Substitutions in a minibinder against a RadC-like JAB domain protein

The target was the RadC-like JAB domain-containing protein of an Actinomycetes bacterium, possibly represented here by a single domain.

Target sequence: MLRTLRAPVYVPSPHIDPITTPQHALAVFSLAIRRPLCPELLVIMLDSQFCGVGLLSFDLDAPLSNVLDQAVGMCSATDVATSIIAASVKPQPAHVDTDNSEWQFMRETCRRAGITALDWYVITSGAVTCPSRR

Starting minibinder sequence: RARIFLLPRPGGRELVAVEVLPNGEFRVEKPPNASDPDNYEVRIERDGDRVKIRVRPKSSSEWSEFSFRQPRPQ

In silico complex, binder last:
């Protein structure tokens, strides 16, 4: 499933086209992801119709819990975002157990804030994986 | 650091990013894949606790908007 996060052919339009597939989400992420890859969390905020509201990027130079608190706080601050799709960019792959634990942590953090975490992607230099779709 | 990207309007592929500074102010960043970053208009307006960020290509009459609550800086 790896790819190439180059110029995508189709990008779902905000407020019009729901983001419903991995291809949709990765197309949106590809527009913002830094090259060369650096550690960051990318967050697509979605409204109740699953259309994009905005995209956030956070440097991962702080603990993940702090970054997630900022992300869910921004969702709440929009008053319209009810769910997210996120990607953790890891230039060097982590152990799969770490990725699974981070997904569970994000899912619970979002749930406590009233935000639904729909999917979590992990983007490395060699692969894109999706712990949330096991 | 945190960055807000306004998603492109239909047919567009360019994002404009706004960095959120530690003091709560904003800095417009050149789009990461822009052909000409000087061809965009960005307006950031505050109404009470709400911030509205609007972006458009200067060749377009259509604005993209992102709005959120932000407590005022001291």
């Amino acid at each position: 499933m790896l790819r190439t996060l180059r110029a995508p052919v189709y990008v779902p339009s905000p407020h019009i086209d729901p983001i419903t597939t991995p291809q949709h989400a990765l197309a949106v992420f590809s527009l913002a992801i830094r090259r060369p890859l650096c550690p960051e969390l990318l967050v697509i905020m979605l409204d109740s119709q699953f259309c994009g509201v905005g995209l956030l990027s956070f440097d991962l130079d702080a603990p993940l819990s702090n970054v997630l608190d900022q992300a869910v706080g921004m969702c709440s601050a929009t008053d319209v975002a009810t769910s997210i799709i996120a990607a953790s960019v890891k230039p060097q792959p982590a152990h799969v157990d770490t990725d699974n634990s981070e997904w569970q942590f994000m899912r619970e953090t979002c749930r406590r804030a009233g935000i639904t975490a729909l999917d979590w992607y992990v983007i490395t230099s060699g692969a894109v994986t999706c712990p949330s779709r096991r | 650091r945190a960055r807000i990207f306004l998603l492109p309007r239909p047919g567009g592929r360019e994002l404009v990013a706004v960095e959120v500074l530690p003091n709560g102010e904003f800095r417009v960043e050149k789009p990461p894949n822009a052909s000409d970053p000087d061809n965009y208009e960005v307006r950031i307006e505050r109404d009470g606790d709400r911030v509205k960020i609007r972006v458009r290509p200067k060749s377009s009459s259509e604005w993209s908007e992102f709005s959120f609550r932000q407590p005022r800086p001291q």

All structures and outcomes described here came from model predictions, and none from experiment.

1. Where alanine 34 was changed to serine, the binder's predicted affinity was preserved. This loop residue made no lasting contact with the target in either form, so the added hydroxyl had no evident partner there. The starting design remained the parent sequence, the leading design on which each trial was built and against which it was judged.

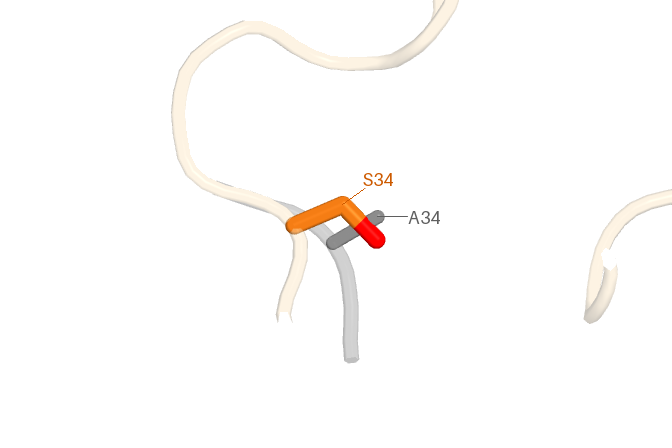
Alanine 34 to serine, with no target residue near enough to draw; close-ups show the old side chain in gray, the new one in orange and target residues in blue. Each close-up shows one of several predicted models, with close polar atoms joined by dashes; the description keeps to bonds found in a majority of the models.

2. The variant combining isoleucine 4 to methionine with arginine 13 to glycine was predicted to bind less strongly than the parent sequence. In the binder's first strand, Ile4 had only grazed the target's Leu55, Leu56 and Met74, whereas methionine settled against Leu56. Loop residue Arg13 had hydrogen bonded to the backbone of the target's Pro8 and Val9 and rested against Val9, and glycine kept none of this. The lost bonds or a more flexible loop may have mattered, but neither substitution could be blamed individually, and both were dropped.

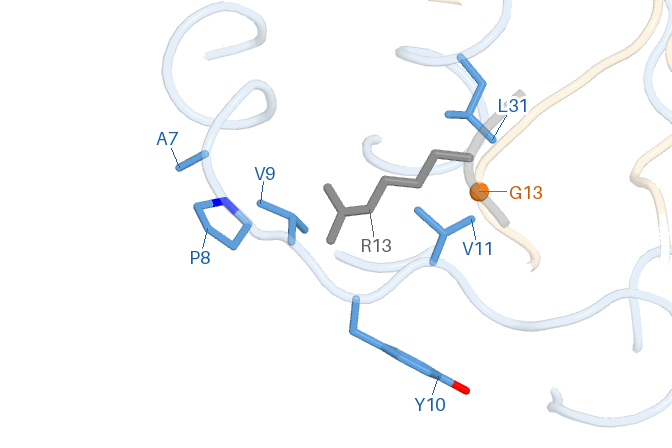
Arginine 13 to glycine, with target residues Ala7 to Val11 and Leu31.

3. Arginine 69 to phenylalanine was judged worse for predicted binding. From the binder's sixth strand, Arg69 had formed a salt bridge with the target's Asp79 and a hydrogen bond to the backbone of Ser76. Phenylalanine kept the main-chain bond to the target's Ala77 and leaned against that residue, but it offered neither a charge nor a side-chain donor. The end of this target helix therefore appeared to prefer a polar, positive partner, and Arg69 was retained.

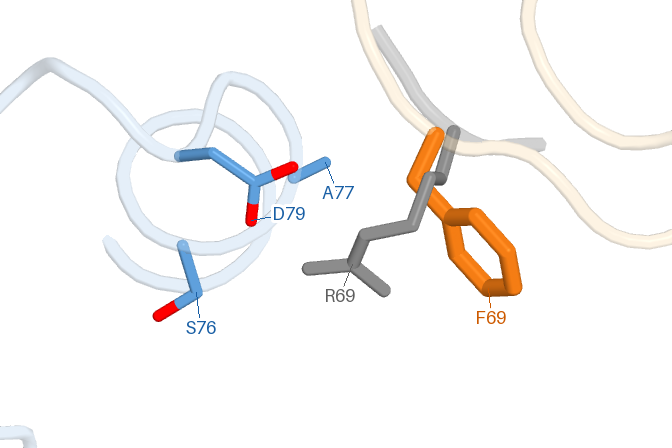
Arginine 69 to phenylalanine, beside the target's Ser76, Ala77 and Asp79.

4. With arginine 13 changed to valine, predicted binding stayed level. Valine gave up the hydrogen bonds to the target's Pro8 and Val9 and only brushed its Leu31. Those bonds were evidently dispensable, which suggested that the decline in trial 2 owed more to glycine itself, to Met4, or to the pair. The parent sequence was unchanged.

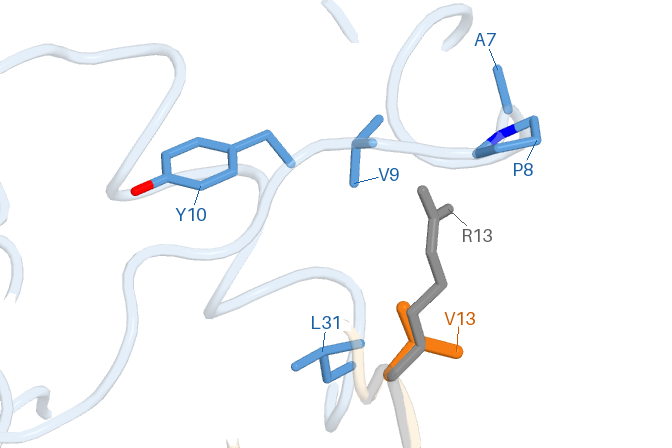
Arginine 13 to valine, with target residues Ala7 to Tyr10 and Leu31.

5. When isoleucine 4 to threonine was modelled, the complex was destabilized. Threonine did reach the target's Leu56, but the binder's Leu7 and Pro8 lost contact with the target's Gly54 and Leu31, respectively. A hydroxyl was probably a poor match for the nonpolar surroundings formed by the target's Leu55, Leu56 and Met74. Isoleucine was kept.

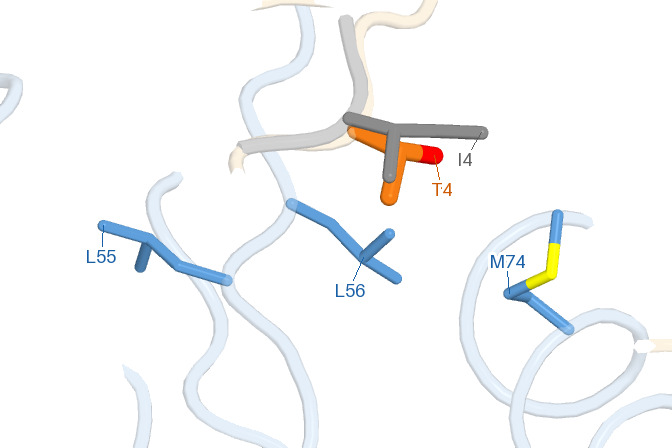
Isoleucine 4 to threonine, near the target's Leu55, Leu56 and Met74.

6. Where phenylalanine 5 was changed to proline, predicted affinity dropped sharply, and the binder could not be placed reliably on the target. Phe5 had lain against the target's Ala32, Leu55 and Ser57 while its main chain hydrogen bonded to Leu55. Proline lacks an amide hydrogen and fits poorly within a strand, so it probably disrupted the pairing of the binder's first strand with the target's strand. The substitution was discarded.

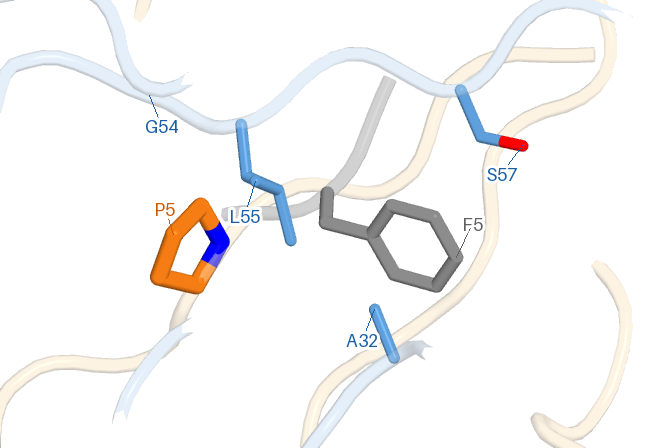
Phenylalanine 5 to proline, overlaid on the parent's pose, with the target's Ala32, Gly54, Leu55 and Ser57.

7. The variant carrying isoleucine 4 to valine and phenylalanine 66 to tyrosine was expected to bind more weakly than the parent sequence. Val4 made contact with the target's Leu56. In the sixth strand, Phe66 had covered a largely nonpolar target patch of Met45, Val53, Gly54, Met74 and Thr78, but tyrosine left it and only skimmed Pro14, His15 and Val53. The cost of burying a hydroxyl was a plausible cause, although the tyrosine was not tested alone. Neither substitution was carried forward.

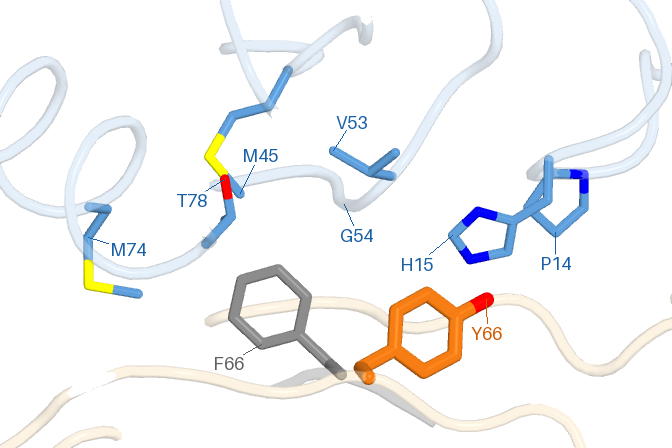
Phenylalanine 66 to tyrosine, with the target's Pro14, His15, Met45, Val53, Gly54, Met74 and Thr78.

8. Phenylalanine 66 to tryptophan made no appreciable difference to predicted binding. Unlike tyrosine, tryptophan stayed against the target's Met45 and Gly54, and it hydrogen bonded to the backbone of Val53, though it lost Met74 and Thr78. The patch thus seemed to accept a larger ring whose polar group could find a partner. Phe66 remained in the parent sequence.

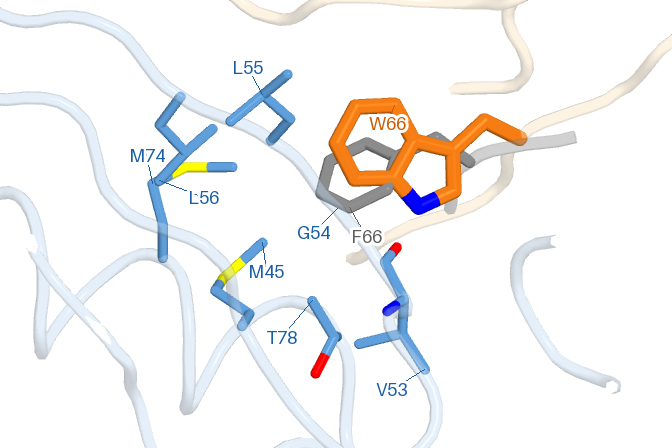
Phenylalanine 66 to tryptophan, with the target's Met45, Val53 to Leu56, Met74 and Thr78.

9. With isoleucine 4 to valine and leucine 15 to methionine in place, computed binding held steady. Val4 lay loosely beside the target's Leu55 and Leu56, and loop residue Met15 met the target's Leu31 and Ala32 just as leucine had. Both substitutions preserved nonpolar character, which probably explained the tolerance. The result also pointed to Tyr66 as the likelier liability in trial 7. The pair was not adopted.

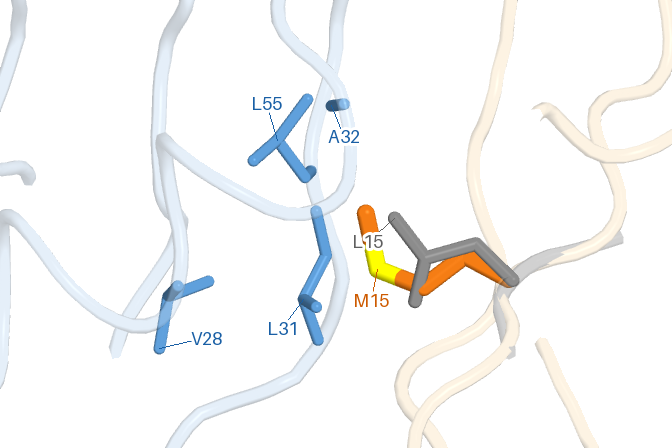
Leucine 15 to methionine, with the target's Val28, Leu31, Ala32 and Leu55.

10. When arginine 13 to phenylalanine and phenylalanine 68 to asparagine were modelled together, the complex was severely destabilized, and no trustworthy binding arrangement emerged. Phe68, in the sixth strand, had rested on the target's Met74 and Ala77, a nonpolar surface ill suited to a small amide. Since valine had been tolerated at position 13, Asn68 was the more obvious suspect, but a bulky Phe13 could also have interfered. Both were discarded.

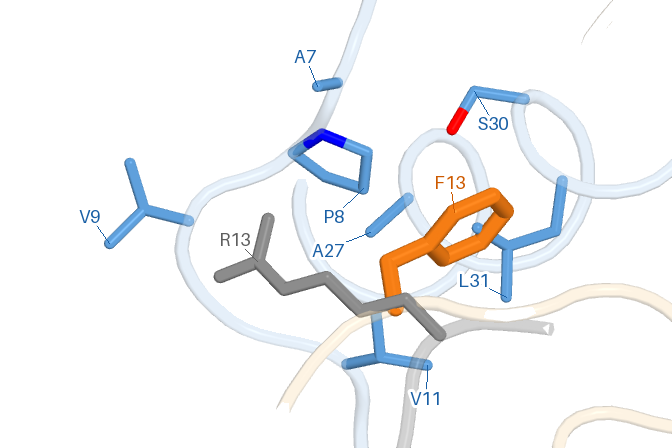
Arginine 13 to phenylalanine, overlaid on the parent's pose, with the target's Ala7, Pro8, Val9, Val11, Ala27, Ser30 and Leu31.

11. Where arginine 3 was changed to glutamine, predicted affinity climbed. Arg3, in the first strand, had held its positive charge close to the target's Arg34. Glutamine kept the main-chain bond to the target's Ser57 and added a side-chain hydrogen bond to it, while the binder's Ile4 and Phe5 both came against the target's Leu56. Relief of repulsion and the new bond probably contributed, even though the binder's Arg1 now approached Arg34 and its Leu7 and Pro8 lost some contacts. This variant became the parent sequence.

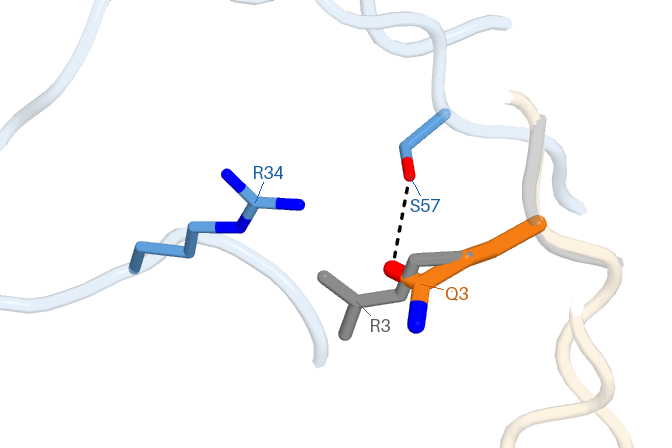
Arginine 3 to glutamine, beside the target's Arg34 and Ser57.

12. The variant with phenylalanine 5 to methionine and arginine 50 to histidine was predicted to bind far less strongly than the new parent sequence. Met5 preserved the main-chain bond to the target's Leu55 and the contacts with Ala32 and Leu55, but lost Leu56 and Ser57. In the fifth strand, Arg50 had formed a salt bridge with the target's Asp79, which the shorter, mostly neutral histidine scarcely reached. These modest changes did not fully explain so large a decline, nor show which substitution caused it. Neither was kept.

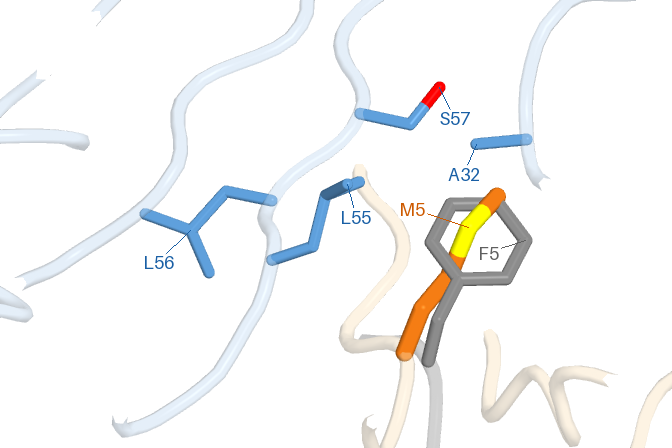
Phenylalanine 5 to methionine, with the target's Ala32, Leu55, Leu56 and Ser57.

13. Phenylalanine 5 to leucine, together with phenylalanine 68 to methionine, was judged better for predicted binding. Leu5 kept the main-chain bond and the contacts with the target's Ala32, Leu55 and Ser57, giving up only Leu56. Met68 occupied the same target surface as before, on Met74 and Ala77. Nearby, the binder's Ile4 shifted from the target's Leu56 to Met74, which Phe66 no longer touched. The slimmer nonpolar side chains may have fitted more comfortably, but the contacts gave no clear explanation and neither substitution could be credited alone. Both joined Gln3 in the parent sequence.

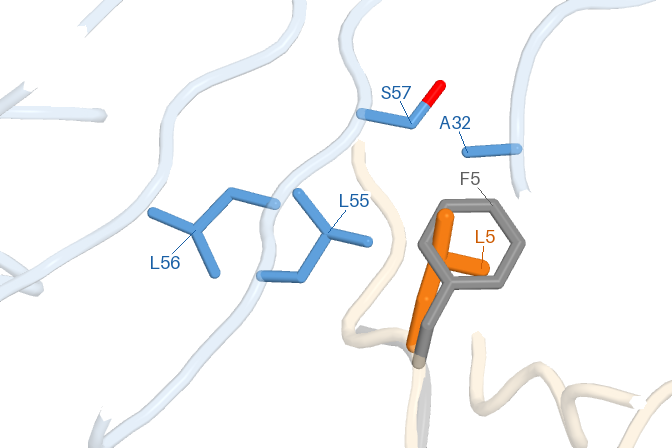
Phenylalanine 5 to leucine, with the target's Ala32, Leu55, Leu56 and Ser57.

14. With arginine 50 changed to tryptophan, predicted binding was about the same. The salt bridge to the target's Asp79 and a hydrogen bond to the backbone of Thr78 gave way to ring contact with both residues, and the binder's Met68 also reached Thr78. The added packing may have compensated for the lost polar bonds. A positive charge was thus not essential here, so its loss alone was unlikely to account for trial 12. Arg50 stayed.

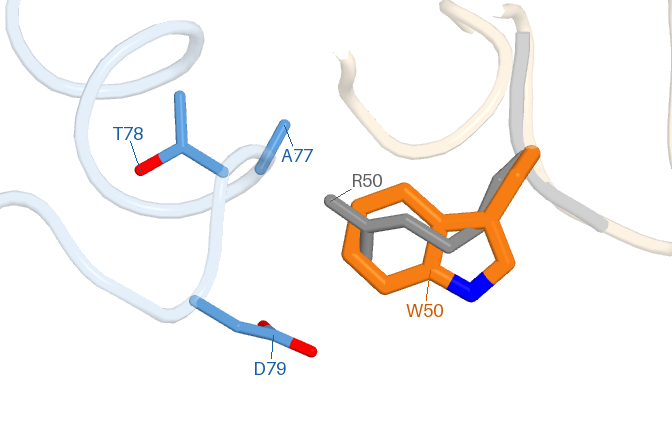
Arginine 50 to tryptophan, beside the target's Ala77, Thr78 and Asp79.

15. When glutamine 3 to arginine and glycine 12 to proline were modelled, the complex was essentially unaffected. In this parent, Gln3 had hydrogen bonded to the target's Arg34. The restored arginine again lay near that positive charge, but now also formed a salt bridge with the target's Asp59, possibly offsetting the repulsion. In the binder's loop, proline gave up the faint contact of Gly12 with the target's Leu31. The advantage of glutamine therefore appeared to depend on context, although an effect of Pro12 could not be excluded. The parent sequence was retained.

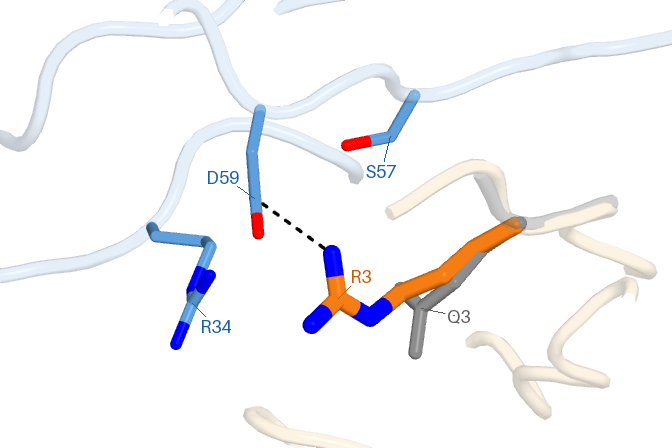
Glutamine 3 to arginine, with the target's Arg34, Ser57 and Asp59.

16. Where glycine 12 to proline was paired with phenylalanine 66 to leucine, predicted affinity slipped. Pro12 again had no persistent target contact. Phe66 had spanned the target's Met45, Val53, Gly54 and Thr78, whereas leucine reached only Thr78, and the binder's Leu5 lost the target's Ala32 and Ser57. Because Pro12 had been tolerated in trial 15, the likelier cause was that leucine was too small to cover the patch. Neither substitution was adopted.

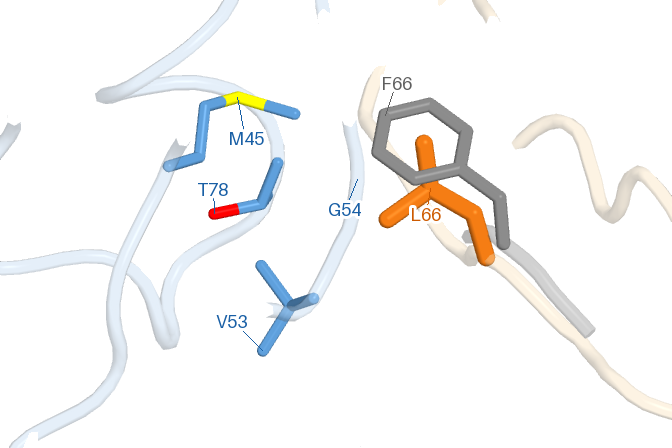
Phenylalanine 66 to leucine, with the target's Met45, Val53, Gly54 and Thr78.

The best design overall was that of trial 13, which carried arginine 3 to glutamine, phenylalanine 5 to leucine and phenylalanine 68 to methionine. It was predicted to bind far better than the starting design, and its interface was modelled with confidence.

Final minibinder sequence: RAQILLLPRPGGRELVAVEVLPNGEFRVEKPPNASDPDNYEVRIERDGDRVKIRVRPKSSSEWSEFSMRQPRPQ

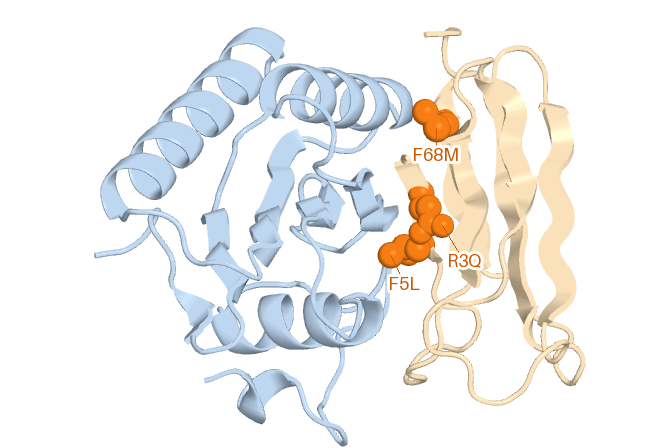
The whole final complex, with the target in pale blue, the binder in pale orange and the side chains that differ from the start as orange spheres.

Taken together, the predictions favored a binder whose first strand paired through main-chain bonds at positions 1, 3 and 5 with the target's Asp59, Ser57 and Leu55. Along that strand they favored neutral, hydrogen-bonding glutamine at position 3, near the target's Arg34, although arginine was tolerated in a variant where it reached Asp59. They also favored a branched nonpolar residue at position 4, and leucine at position 5 when accompanied by Met68.

In the sixth strand, the models favored phenylalanine or tryptophan at position 66 over the target's Met45 and Gly54, a nonpolar side chain at 68 against Met74 and Ala77, and arginine at 69 for Ser76 and Asp79. Position 50 accepted arginine or tryptophan, position 15 accepted leucine or methionine, and neither Arg13 nor Ala34 of the binder was essential. The clearest substitutions to avoid were proline at 5, threonine at 4 and phenylalanine at 69. Tyrosine or leucine at 66, asparagine at 68, and Met5 combined with His50 were also disfavored, though only on the evidence of paired substitutions.